Client: Which surface of the target, peptidyl-tRNA hydrolase, does this nanobody cover?

Target: MNRLRAGILEECKLVLVVRTDLKMDKGKIAAQCSHATLACYKAMQKQNPSLLQHWERYGQTKVALKISTEEEMLALERRAKSAGLCARSILDAGRTQIAAGSRTVLGIGPGPVKLVDQITGHLKLL

Starting nanobody: QVQLQESGGGLVQAGGSLRLSCAASGSDLSLYGTTWYRQAPGKQREWVATMFTDGGSIYASSVEGRFTLSRDNAKNTVYLQMNSLKPEDTAVYYCNLLVNRDDYWGQGTQVTVSS

Predicted complex (target, then binder):
Amino acid sequence: MNRLRAGILEECKLVLVVRTDLKMDKGKIAAQCSHATLACYKAMQKQNPSLLQHWERYGQTKVALKISTEEEMLALERRAKSAGLCARSILDAGRTQIAAGSRTVLGIGPGPVKLVDQITGHLKLL
Amino acid sequence: QVQLQESGGGLVQAGGSLRLSCAASGSDLSLYGTTWYRQAPGKQREWVATMFTDGGSIYASSVEGRFTLSRDNAKNTVYLQMNSLKPEDTAVYYCNLLVNRDDYWGQGTQVTVSS
């Protein structure tokens, strides 16, 4: 069972989970969130175009949340996928002091607000 | 007013077990995710585990297989069962709840694991 549906009036949202421990400035956060949005959009065009269109038609609602470790982010990504949600994380180009590129933002959705909240409701707003 | 109370900490030998409790008042734990964090002296606060509203859980790799979350809705309490404890598990353990965008923390409970 990997297809989510939303009724005509059912709200959907995309959540962007941002690594605040990386201390990215506002411009980098904006760019990384844009990458995550596009990655989720492209994935949803293949996985569930009807749900994507519903979210897009009703305003493309987005919520930015924060998380403090890569380990929690990776576990959350797996949990979201197990729940049937699209989830995509963004790897930044490497920094000199960081092994392989940092995992900066996790996009979850778009999907029904109730299901997305079940997965992400324990995280604070960015 | 939402309040969280951690309990169940103490001194235990390596290989031993403890069960921590996070009891809530002023809010229903089943409606919100509950997260455990820990902090050792001189270190940054570390994520340990999260329980979702459906009762599912995720764990940090350092504790997976050894720690288990559960919830008793009648007592409005989340438990962290900690088995096979190691000295590196020594820390103050905090539970955290996010209710309507407001962040709530308990006072913490000390866990000390001797070698």

Consultant: It covers a helical patch including target E71, E72, A75, L76, R79, Q118 and I119, and the loop from H122 to L125. Numbering is sequential along each chain, without an antibody scheme. The structures and their effects on binding are all computed, not measured.

Client: Binder G56, in CDR2, only grazes target R79. Could G56I weaken the interaction?

Consultant: Unlikely; it is predicted to strengthen it. Isoleucine rests against R79, probably covering its hydrocarbon stem, and binder W47 gains contact with target A75. This becomes the working design.

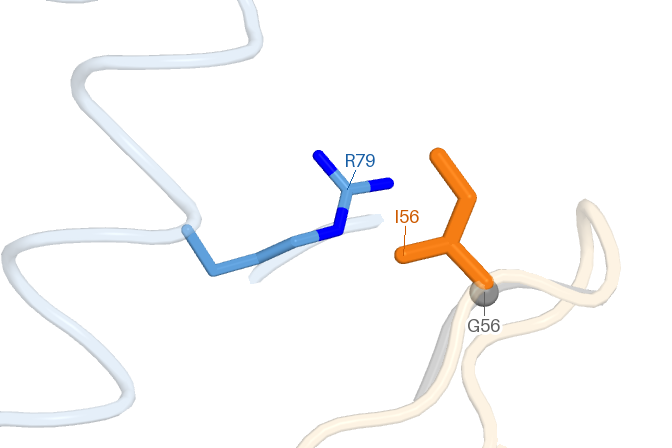
G56I beside target R79, with the old side chain gray, the new orange and target residues blue. These views use one predicted model apiece and draw its polar contacts as dashes; only those that persist from model to model count as bonds in the text.

Client: Binder L98, in CDR3, lies against target H122, L123 and K124. Does L98Y weaken or strengthen the association?

Consultant: Neither, by prediction, so leucine stays. Tyrosine keeps those contacts and hydrogen-bonds to the target's L125 backbone, with no evident benefit.

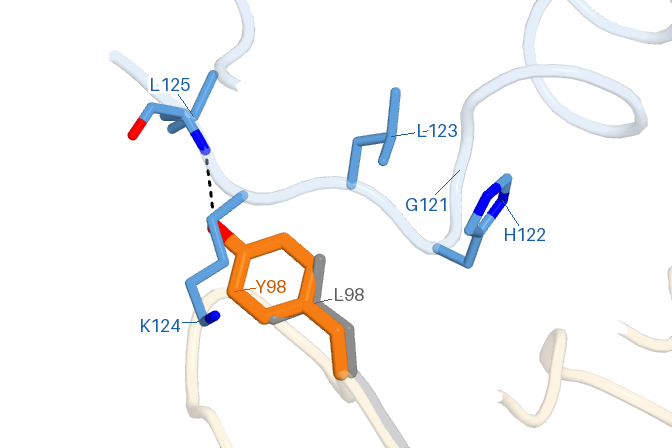
L98Y beside target G121 to L125.

Client: Binder I58, in CDR2, touches target A75 and R79. Does I58Y impair binding?

Consultant: Yes, predicted binding is impaired. Tyrosine keeps both contacts and reaches target R78, while binder Y37 hydrogen-bonds to target E72. These added contacts leave the decline unexplained.

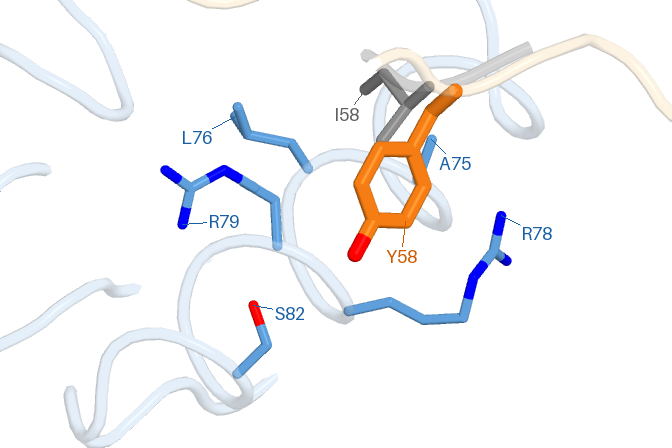
I58Y near target A75, R78 and R79.

Client: Binder D103, in CDR3, forms a salt bridge with target K124. Can you tell me whether D103S improves or worsens binding?

Consultant: It worsens modelled binding. Serine still touches K124, but the lost charge pairing probably matters here.

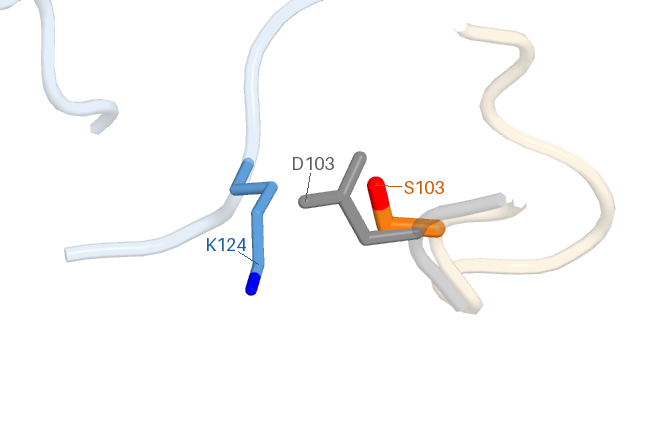
D103S beside target K124.

Client: Binder D54, in CDR2, pairs with target R79 and touches Q118; binder L98 meets the target loop. How does D54E/L98R stack up against the working design?

Consultant: Far behind in predicted binding, with no reliable placement on the target. Arginine might be repelled by target K124, but neither mutation is isolated.

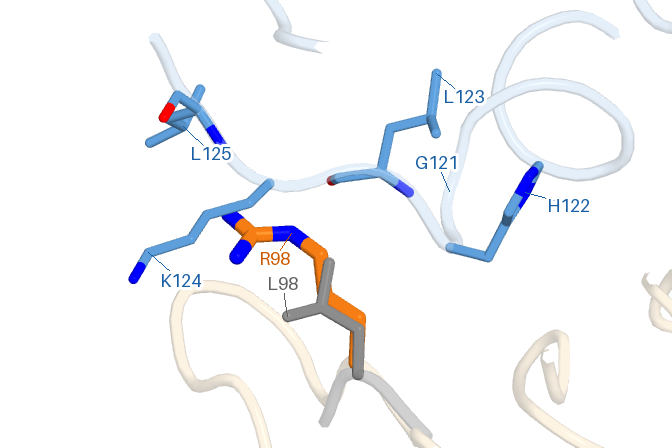
L98R beside target G121 to L125.

Client: Binder T50, in CDR2, rests on target H122. Could T50D cost the binder some grip?

Consultant: Yes, the modelled grip loosens sharply. Aspartate keeps the contact and hydrogen-bonds to H122, but sits near target E72, where repulsion probably outweighs that gain.

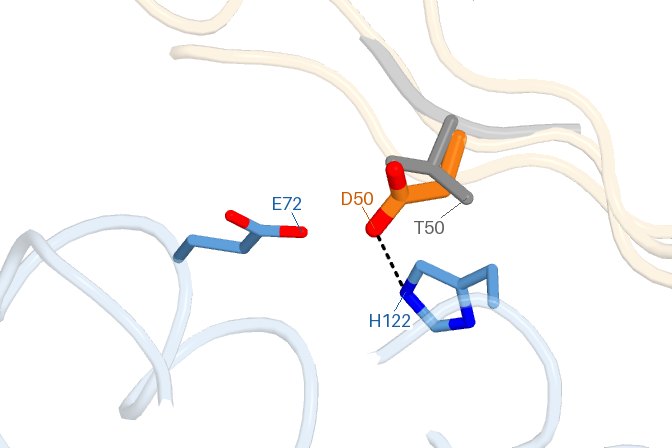
T50D with target E72 and H122.

Client: Binder I56 leans on target R79. Could I56V weaken the interaction?

Consultant: Unlikely; it is expected to stay similar. Valine also reaches R79, so a smaller branched side chain seems sufficient. The working design keeps isoleucine.

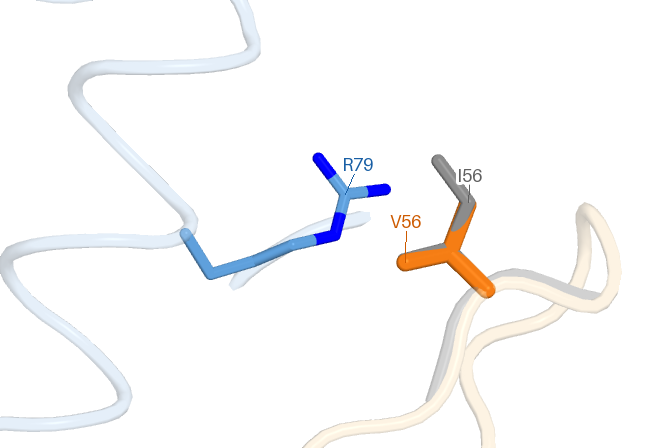
I56V beside target R79.

Client: Binder G33, in CDR1, skims target H122, while F52, in CDR2, nestles among target L76, R79, I119 and H122. Does G33S/F52Q weaken or strengthen the association?

Consultant: It greatly weakens the predicted association. Serine contacts H122. Glutamine touches I119 and hydrogen-bonds to its backbone and to R79, but loses L76 and H122. Lost aromatic packing is a plausible cause, though serine may contribute.

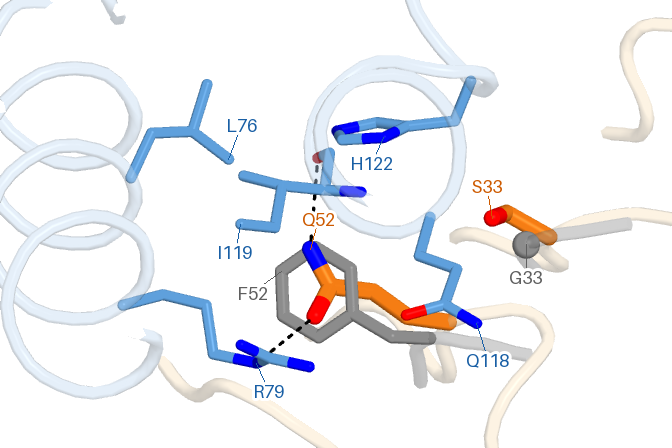
G33S/F52Q among target L76, R79, I119 and H122.

Client: Binder F52 fills that hollow, and D103 pairs with target K124. Does F52Y/D103F impair binding?

Consultant: Yes, computed binding is severely impaired, and no dependable complex emerges. An added hydroxyl in the hollow, a lost charge or both could be responsible.

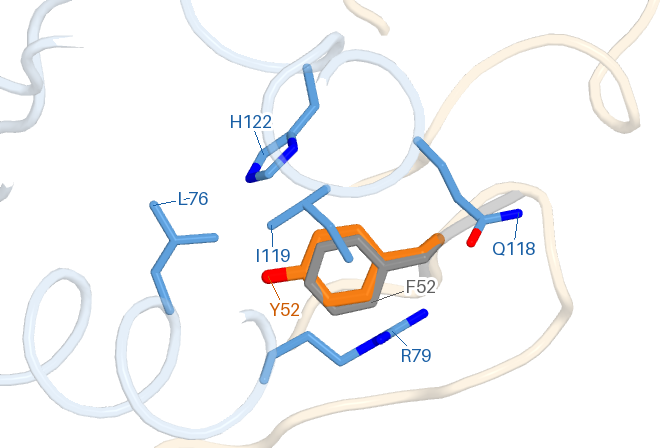
F52Y laid onto the earlier design's pose, near target L76, R79, I119 and H122.

Client: What about F52Y/I58L, changing that same ring and the binder's contact with target A75 and R79: does it improve or worsen binding?

Consultant: It worsens predicted binding greatly, leaving the binder's position uncertain. Both variants containing F52Y fare badly, which casts suspicion on the hydroxyl without isolating it.

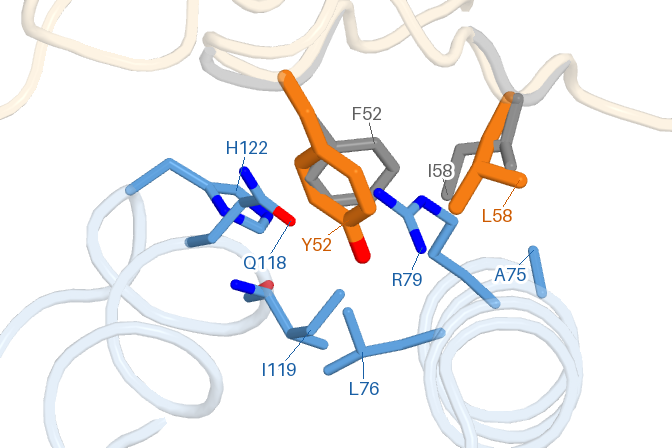
F52Y/I58L laid onto the earlier design's pose, near target A75, L76, R79 and I119.

Client: Binder G33 and L98 both border target H122, with leucine also touching L123 and K124. How does G33R/L98S compare with the working design?

Consultant: Far behind in expected binding. There is no trustworthy arrangement to inspect, so crowding by arginine and lost leucine packing remain guesses.

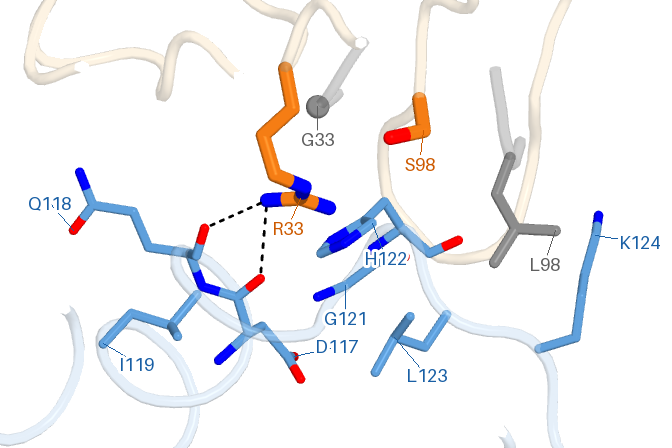
G33R/L98S near target Q118, I119, H122 and K124.

Client: Binder T35, in CDR1, just brushes target H122. Could T35S cost some grip?

Consultant: Yes, the predicted grip loosens. Serine brushes H122 too, so the contacts offer no explanation.

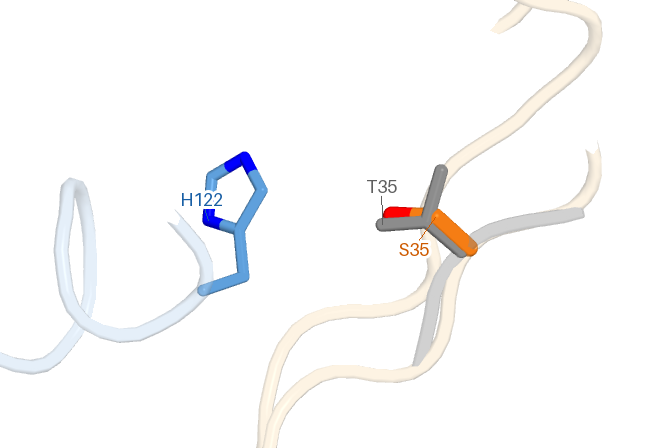
T35S beside target H122.

Client: Could L98E, replacing the binder leucine against target H122, L123 and K124, weaken the interaction?

Consultant: Yes, it is predicted to weaken it greatly. Glutamate keeps those neighbours but forms no salt bridge with K124, probably leaving its charge partly buried without compensation.

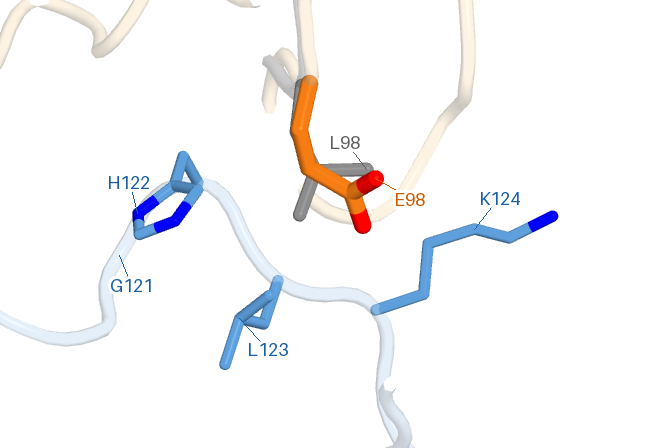
L98E beside target G121 to K124.

Client: Binder G33 hardly reaches target H122. Does G33R alone weaken or strengthen the association?

Consultant: It drastically weakens the modelled association, with no convincing docking. Arginine is enough to do this without L98S, perhaps because it has too little room.

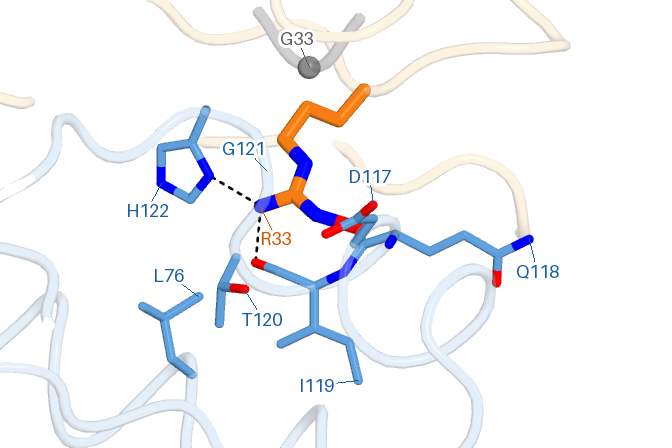
G33R near target L76 and D117 to H122.

Client: In CDR3, binder L98 contacts target H122 to K124, and binder R101 touches target L125. Does L98V/R101D impair binding?

Consultant: No, predicted binding improves, and both mutations join G56I in the working design. Valine keeps H122 and K124, while aspartate touches L125 and hydrogen-bonds to its backbone. That bond, or less positive charge near K124, may help, but neither mutation earns the credit alone.

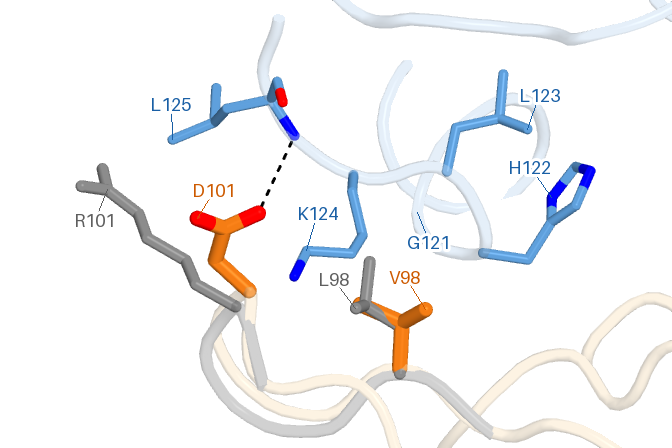
L98V/R101D beside target G121 to L125.

Client: Binder F52 sits among target L76, R79, I119 and H122. How does F52D stack up against the working design?

Consultant: Far behind in computed binding. Aspartate forms a salt bridge with R79, while binder D54 loses its own bridge and its contact with target Q118. Binder I58 picks up target L76, but apparently nothing replaces the ring's packing.

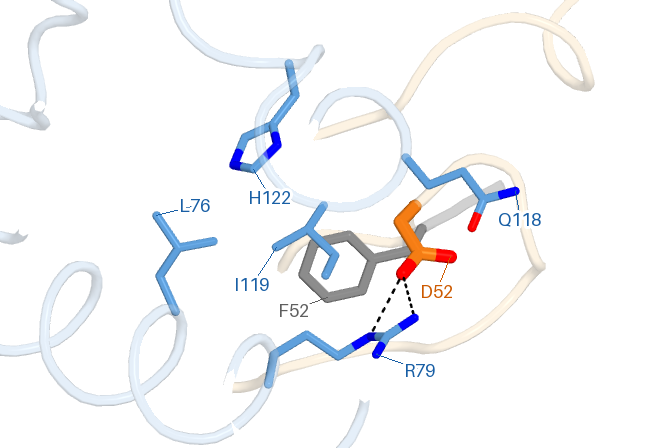
F52D among target L76, R79, Q118, I119 and H122.

Client: Binder V98 touches target H122 and K124. Could V98T cost some grip?

Consultant: Yes, the expected grip loosens sharply. Threonine trades that packing for a hydrogen bond to the H122 backbone. Since it is about valine's size, polarity is the likely problem.

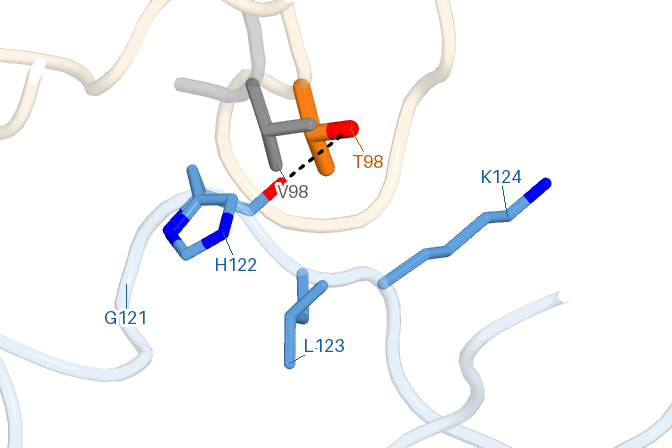
V98T beside target G121 to K124.

Client: Binder T50 meets target H122, and binder I56 meets target R79. Could T50A/I56V weaken the interaction?

Consultant: Yes, a large weakening is predicted. Valine retains R79, but alanine makes no consistent target contact. Because I56V alone looks neutral in the earlier working design, T50A is the likelier cause.

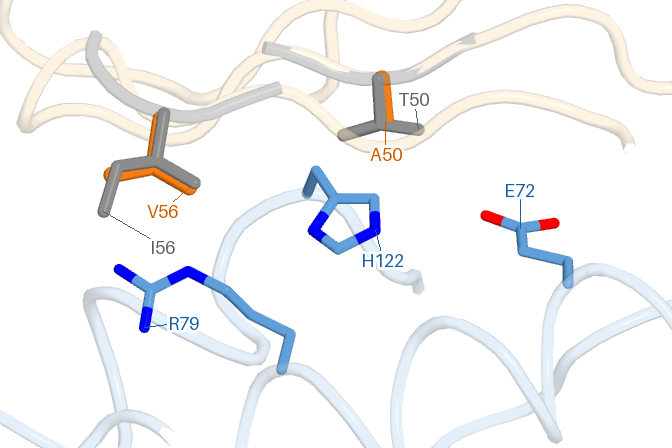
T50A/I56V with target E72, R79 and H122.

Client: Which design is best overall?

Consultant: G56I/L98V/R101D, with a confidently modelled interface and far better predicted binding than the start.

Its sequence: QVQLQESGGGLVQAGGSLRLSCAASGSDLSLYGTTWYRQAPGKQREWVATMFTDGISIYASSVEGRFTLSRDNAKNTVYLQMNSLKPEDTAVYYCNLVVNDDDYWGQGTQVTVSS

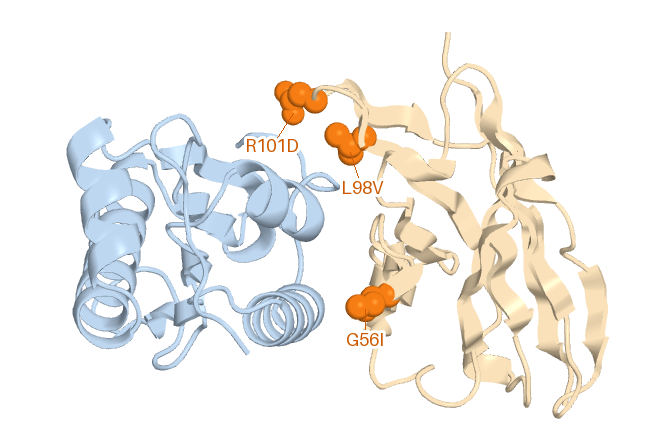
The final complex, with the target pale blue, the binder pale orange and the G56I/L98V/R101D side chains as orange spheres.

Client: What does this target want from a binder?

Consultant: On the helical patch, the predictions favor phenylalanine at binder position 52, among target L76, R79, I119 and H122. Around target R79 they favor binder I58 and isoleucine or valine at 56. Binder D54 supplies a salt bridge there, and framework W47 and S61 contact target E71, though their individual importance is untested.

Along the target loop, they favor threonine at binder positions 35 and 50, glycine at 33, and a hydrophobic or aromatic side chain at 98. Binder D101, alongside V98, suits the backbone of target L125. Aspartate is preferred over serine at binder 103, although in the final model it touches target K124 without the salt bridge.

The predictions argue against acids at binder 50, 52 or 98, threonine at 98, arginine at 33 and tyrosine at 58. Above all, they discourage giving up nonpolar packing at 52 or 98 for a new hydrogen bond or salt bridge.